User: The target is UPF0235 protein A2X36_14410, from unclassified Elusimicrobiota.

Target sequence: MTGVPPRIEAAVFLKLRVHPGSKKDSIAKTGPDRYEISVRAPAENGRANAACLDLLGRELGVPPRSIRLIKGGKSPSKIVEVLQR

Starting nanobody, numbered sequentially along the chain: QVQLVETGGGLVQAGGSLRLSCAASGRTSSINTMAWFRQAPGTEREFVALILSIGLTRYADSVKGRFVISRDNDKNMAYLQMNSLKSEDTAIYYCGASHSANIRLLRRSEENQYWGQGTQVTVSS

Co-folded model of the target and the binder:
Amino acid sequence: MTGVPPRIEAAVFLKLRVHPGSKKDSIAKTGPDRYEISVRAPAENGRANAACLDLLGRELGVPPRSIRLIKGGKSPSKIVEVLQR
Amino acid sequence: QVQLVETGGGLVQAGGSLRLSCAASGRTSSINTMAWFRQAPGTEREFVALILSIGLTRYADSVKGRFVISRDNDKNMAYLQMNSLKSEDTAIYYCGASHSANIRLLRRSEENQYWGQGTQVTVSS
């Protein structure tokens, strides 16, 4: 048996439910890989998406550039990847 | 209301490997982060590795590439695979846990709410 473990860089994917144009910003973990996020930013021009990634980054203690939108750019149901770096 | 018990410590020669386990019991559903810290005599408890329930991991620079943290959420277990051990890895290893998910804050020992009693790891030259 080798003493060297496999490299650990499994992708972390999260499912988000996003509510743009809300009265306040909020974030709550709703399942093992799920968050519900409200942002004051409106949906258009990617502003809600940017605010969402900011809020998630602050929650996890990672910079927003470590979080990539994979799916759902124009949908309230989104999938993001959180980079291990 | 959460109890942590470490196992797997022992004596091992430099260059060897050891696998630590941490079992969490009690009100574990709200635990977000599990972590390993270590403390050598005359030093403060230092961060080793952490893992969030979502799978995000972080390591101290001194152990990167040699140690691997993992967890089994269904069993409320965290593991630390320690490879290429060095004499400076000798310490009591503590399992910690927190409700928080903020990986920057959780590298600080005071940000962890629950601790085990520790398990001794001794690396002989």

Expert: All structures and binding outcomes here are computational predictions, and none has been measured.

User: What does A101Y+N102R in the binder's CDR3 do?

Expert: Predicted binding is greatly reduced. In the starting design, A101 grazes target E59 and L60, while N102 hydrogen-bonds to the backbone of target R58, all in a helix. The variant has no reliable docking position. Larger side chains may crowd the helix, but this trial cannot separate the two mutations.

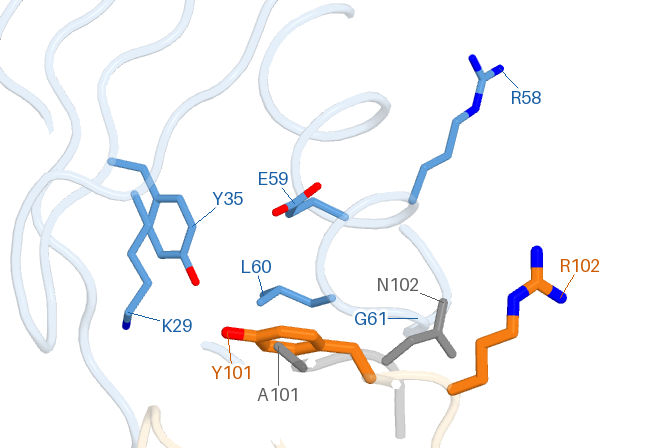
A101Y+N102R near target R58, E59 and L60, with old side chains gray, new ones orange and target residues blue. In every panel, a dashed line is a polar contact in that particular model; the discussion ignores those that don't recur across predictions.

User: And N102Y alone?

Expert: Again, predicted binding is sharply reduced. The variant cannot be placed with confidence, so its contacts are unknown. Asparagine's compact amide donates a hydrogen bond to the target's R58 backbone, and a bulky tyrosine probably cannot reproduce that geometry.

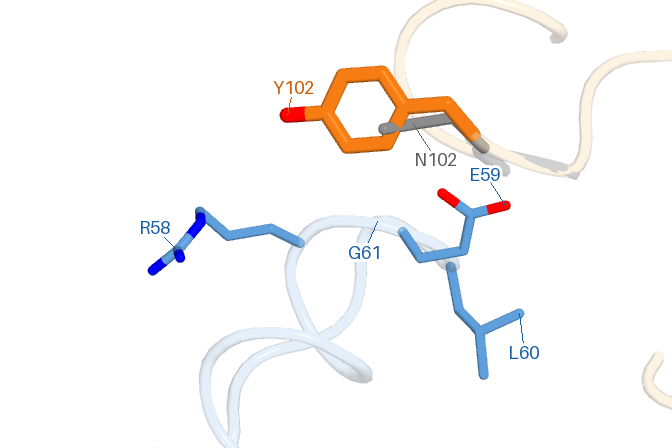
N102Y laid onto the earlier design's pose, beside target R58, E59, L60 and G61.

User: What about L56G+R104M?

Expert: The pair greatly reduces predicted binding. Binder L56, in CDR2, rests against target V82, and binder R104, in CDR3, lies against target G61. No dependable arrangement emerges for the variant. Glycine removes a hydrophobic side chain and loosens the loop, a plausible cost, though methionine may contribute too.

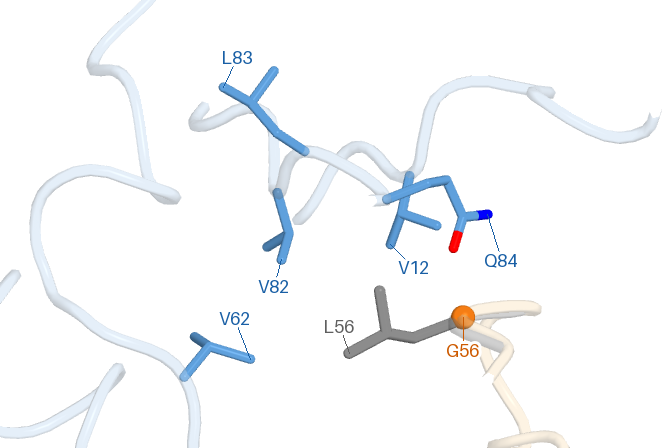
L56G laid onto the earlier design's pose, near target V12, V82 and Q84.

User: How does S29D in CDR1 fare?

Expert: Predicted binding is essentially unchanged. Neither serine nor aspartate keeps in contact with the target, so the added charge apparently has nothing to act on. The starting design remains the baseline.

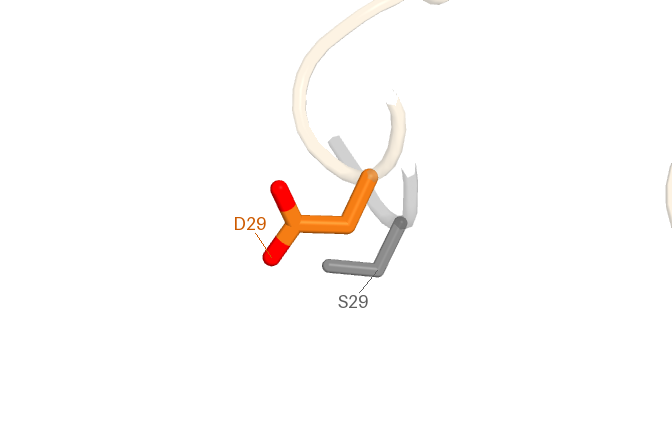
S29D, with no target residue close enough to be drawn.

User: What happens with N102D?

Expert: Predicted binding is much reduced. The variant's placement is uncertain, but chemistry suggests a reason. Aspartate matches asparagine in size yet cannot donate a hydrogen bond to the backbone carbonyl of target R58. Together with the tyrosine result, this suggests that the position needs both a compact shape and a donor.

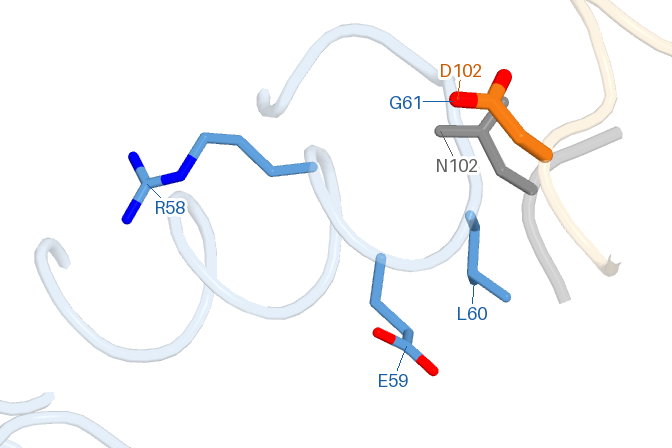
N102D beside target R58, E59, L60 and G61.

User: Next is L52Y, in CDR2.

Expert: Here predicted binding is reduced. Binder L52 only brushes target L60, and the tyrosine variant settles into no clear binding mode. So light a contact does not explain the loss, though a larger ring might disturb the loop.

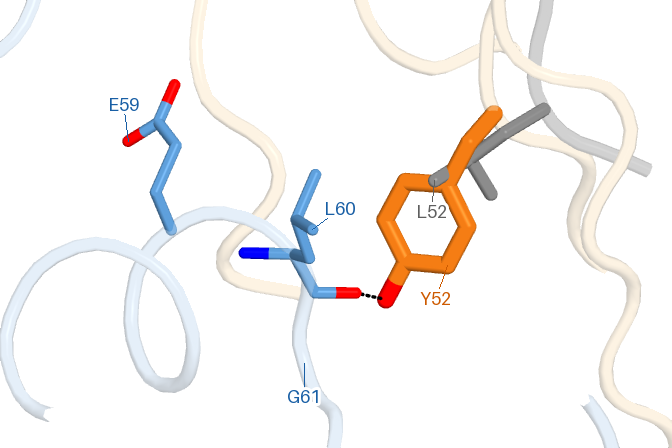
L52Y near target E59, L60 and G61.

User: What does G55S+I103H do?

Expert: It leaves predicted binding greatly reduced. The backbone of binder G55 hydrogen-bonds to target Q84. Binder I103 forms a backbone-to-backbone hydrogen bond with target L60 and leans on target G61 and V62. The variant's contacts cannot be read reliably. Serine could crowd a tight turn, or the polar histidine could suit a nonpolar patch poorly.

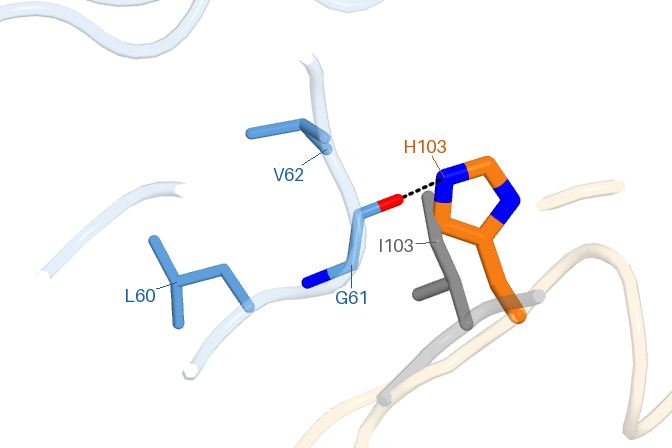
I103H beside target L60, G61 and V62.

User: And L52F+S53G?

Expert: Predicted binding is heavily reduced. In the baseline, binder L52 skims target L60 and binder S53 hydrogen-bonds to target K29, while the variant yields no trustworthy complex. Glycine gives up the hydroxyl, and phenylalanine puts another ring at position 52. Either could be responsible.

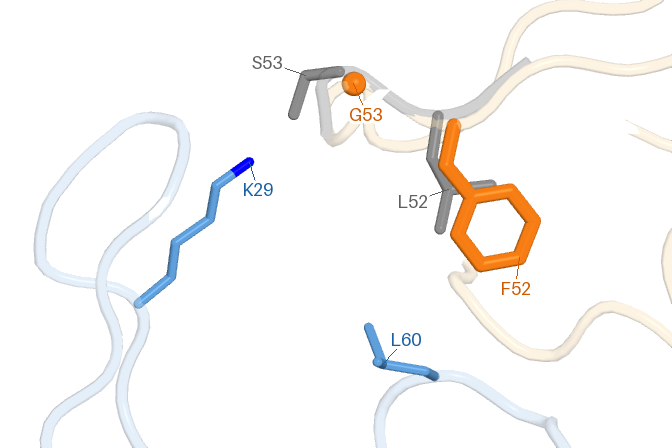
L52F+S53G near target K29 and L60.

User: What about I103V?

Expert: Predicted binding is improved, and this becomes the baseline. Valine keeps the backbone hydrogen bond with target L60 but loses isoleucine's packing against target G61 and V62. The contacts alone don't explain the gain. Perhaps the shorter branched side chain lets CDR3 sit more comfortably.

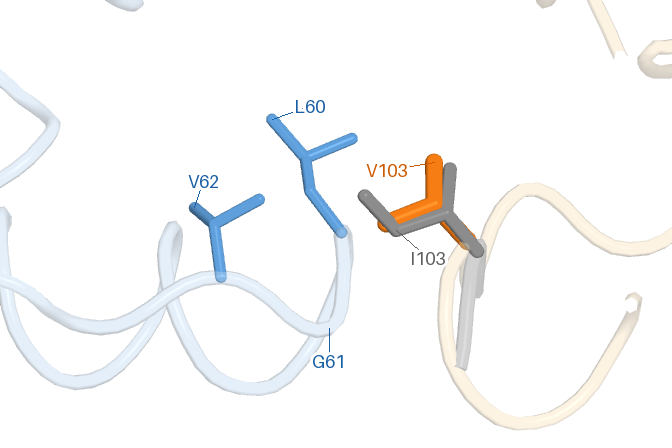
I103V beside target L60, G61 and V62.

User: How does R58K in the binder's CDR2 compare?

Expert: It reduces predicted binding. In this baseline, binder R58 lightly touches target V62, Q84 and R85, whereas lysine only grazes Q84. The positive charge is retained, so arginine's reach or its broad guanidinium group may be what matters.

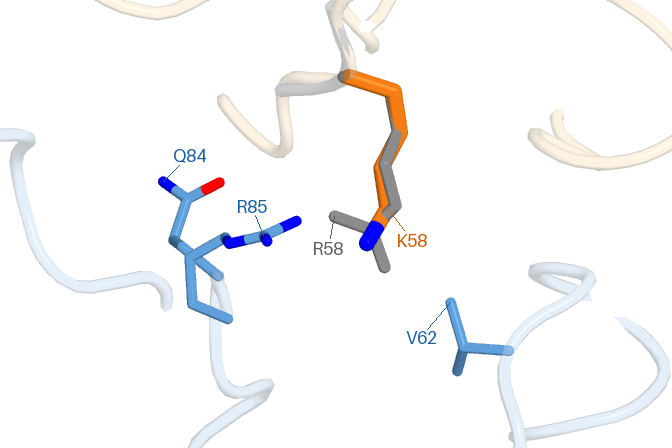
Binder R58K near target V62, Q84 and R85.

User: What happens with T57D, next door?

Expert: Predicted binding is reduced. Binder T57 hydrogen-bonds to target Q84 through both backbone and side chain. Aspartate keeps these bonds and adds a salt bridge with target R7, so the contacts don't account for the outcome. The cost of stripping water from a carboxylate may outweigh the new pairing.

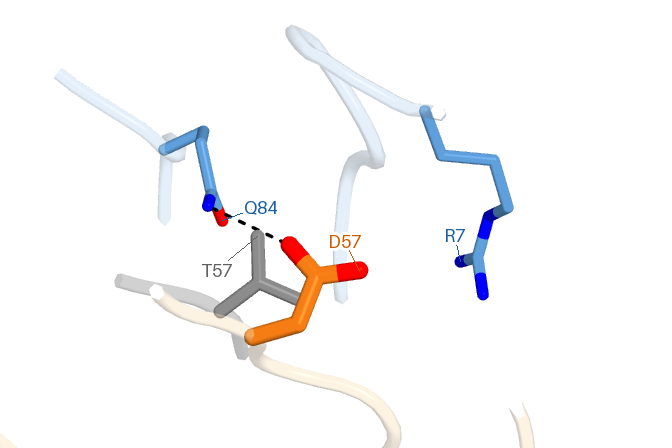
T57D with target R7 and Q84.

User: And T57I?

Expert: With isoleucine, predicted binding is improved. The side-chain hydrogen bond to target Q84 goes, the backbone one stays, and I57 now lies against target E9. Taken with the aspartate result, this suggests that nonpolar packing serves the position better than extra polar bonds. The baseline now carries T57I+I103V.

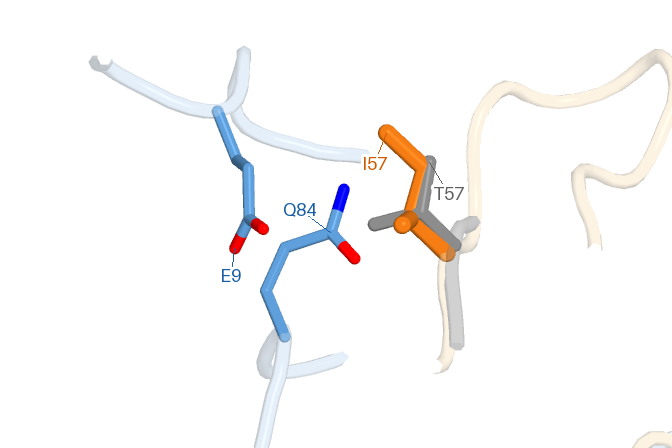
T57I with target E9 and Q84.

User: What does G55R do?

Expert: Predicted binding is greatly reduced. Glycine's backbone hydrogen bond to target Q84 disappears, and arginine merely brushes target V12 and Q84. Neighboring binder I54 also loses its packing against V12. The loop probably needs glycine's small size or backbone freedom to fit here, which would be consistent with G55S+I103H.

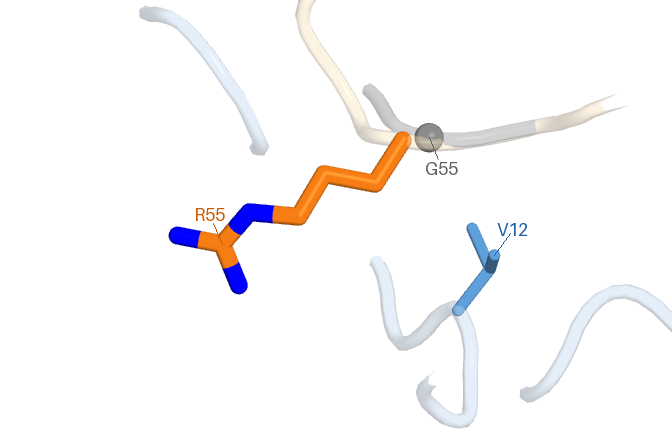
G55R near target V12.

User: How about L56I+Y59N?

Expert: Together they leave predicted binding much reduced. Binder L56 sits against target V82 and Q84, while isoleucine contacts V12 and V82 instead. Binder Y59 grazes target E9, and asparagine makes no lasting contact. Altered branching at 56 or the missing ring at 59 could be the cause.

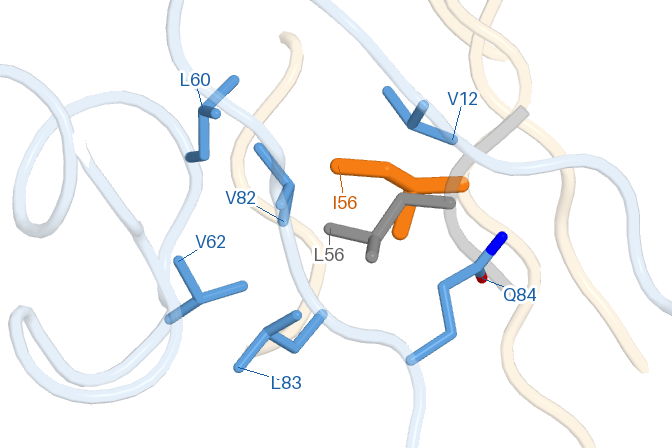
L56I among target V12, V82 and Q84.

User: What about A101K?

Expert: Predicted binding is sharply reduced. Alanine only skims target E59 and L60, whereas lysine forms a salt bridge with E59 and presses against target K29. Elsewhere, binder L56 loses its contact with target Q84. The long side chain may shift the binder, and it brings like charges together at K29. As with T57D, a new salt bridge is no guarantee of a gain.

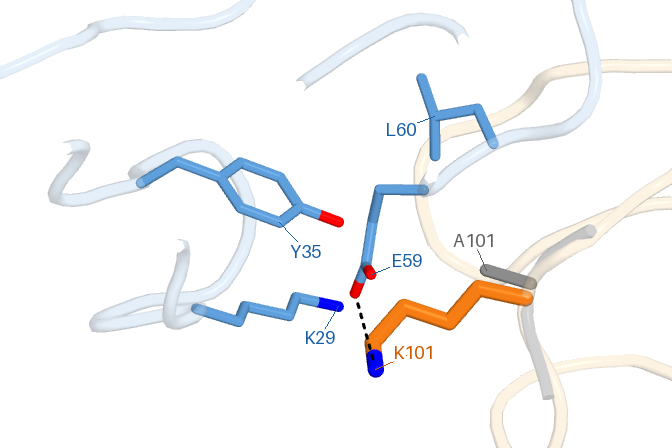
A101K with target K29, Y35, E59 and L60.

User: And L56T+Y59F?

Expert: This pair greatly reduces predicted binding. Binder L56 contacts target V82 and Q84 and binder Y59 brushes target E9, but the variant cannot be docked reliably. Threonine is shorter and more polar than leucine, and phenylalanine lacks tyrosine's hydroxyl. Every replacement of L56 so far has fared poorly, which hints that leucine matters, though each came with another mutation.

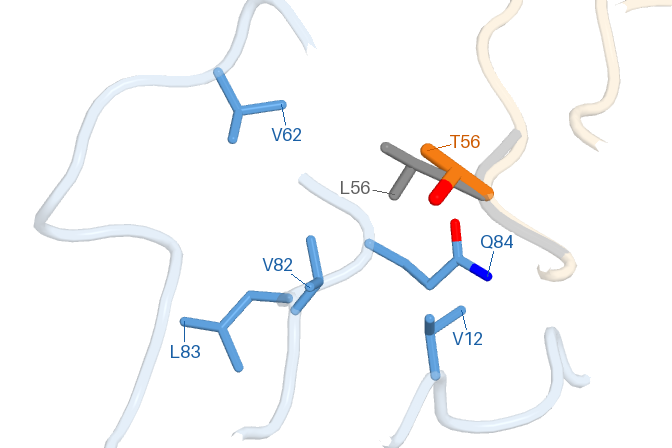
L56T laid onto the earlier design's pose, near target V12, V82 and Q84.

User: What does N32Q+S53D do?

Expert: Predicted binding is improved, and both mutations join the baseline. Beforehand, binder N32 in CDR1 and S53 in CDR2 make only glancing contact with target K29. Now the longer Q32 lies against that lysine, and D53 forms a salt bridge with it. Binder R58 also regains the hydrogen bond to the target's Q84 backbone that it has in the starting design. Engaging K29 with both shape and charge probably helps, although neither mutation is tested alone.

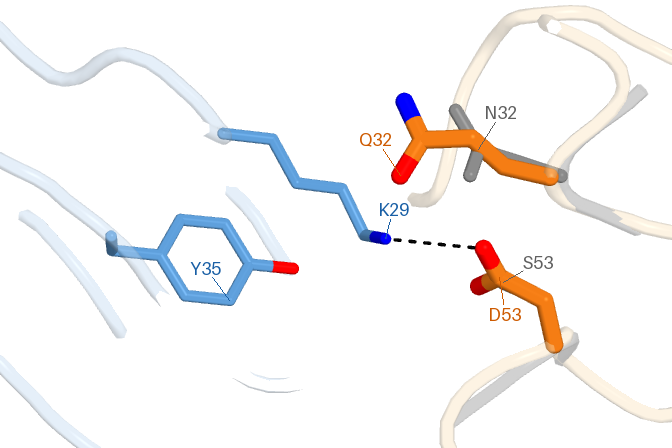
N32Q+S53D with target K29 and Y35.

User: How does E111K in CDR3 fare?

Expert: Predicted binding stays about the same, and the baseline stands. Neither glutamate nor lysine has a persistent target contact, which probably explains why reversing the charge matters so little.

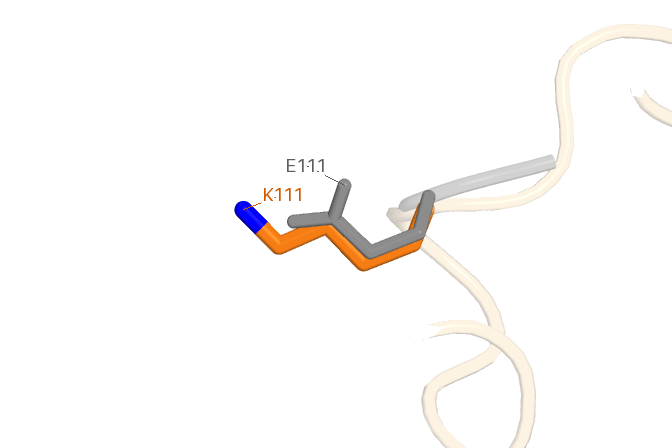
E111K, with no target residue close enough to be drawn.

User: Which design is best overall?

Expert: The one carrying N32Q+S53D+T57I+I103V. Its predicted binding is greatly improved over the start, and its interface is modelled with confidence.

Final sequence: QVQLVETGGGLVQAGGSLRLSCAASGRTSSIQTMAWFRQAPGTEREFVALILDIGLIRYADSVKGRFVISRDNDKNMAYLQMNSLKSEDTAIYYCGASHSANVRLLRRSEENQYWGQGTQVTVSS

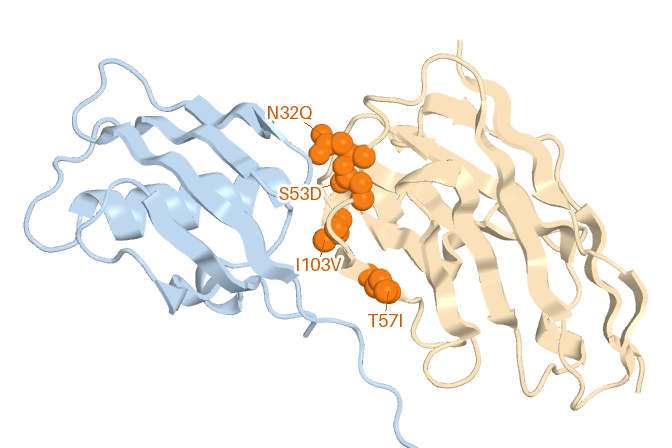
The whole final complex, with the target pale blue, the binder pale orange and side chains that differ from the start as orange spheres.

User: What does this target want from a binder?

Expert: The predictions favor a closely fitted CDR2 with a hydrophobic center. Binder I54 covers target V12, L14 and L60, and binder L56 meets target V82 and Q84. Target Q84 also anchors hydrogen bonds from the backbones of binder G55 and I57 and from binder R58. Glycine is favored at 55, a branched nonpolar side chain at 57 beside target E9, and arginine over lysine at 58. Framework V68 adds contact with target R7.

At target K29, the predictions favor the binder's pairing of glutamine at 32 with an acidic aspartate at 53. Along the target's helix, they favor compact CDR3 residues: alanine at 101, asparagine at 102 to donate a hydrogen bond to the target's R58 backbone, and valine at 103, whose backbone pairs with target L60. Binder R104 rests against target G61.

They argue against bulky side chains at binder positions 55, 101 and 102, aspartate at 57 or 102, and rings at 52. Replacing L56 also looks risky, though that evidence comes only from paired mutations. Charge changes away from the interface, at binder 29 and 111, offer no predicted gain.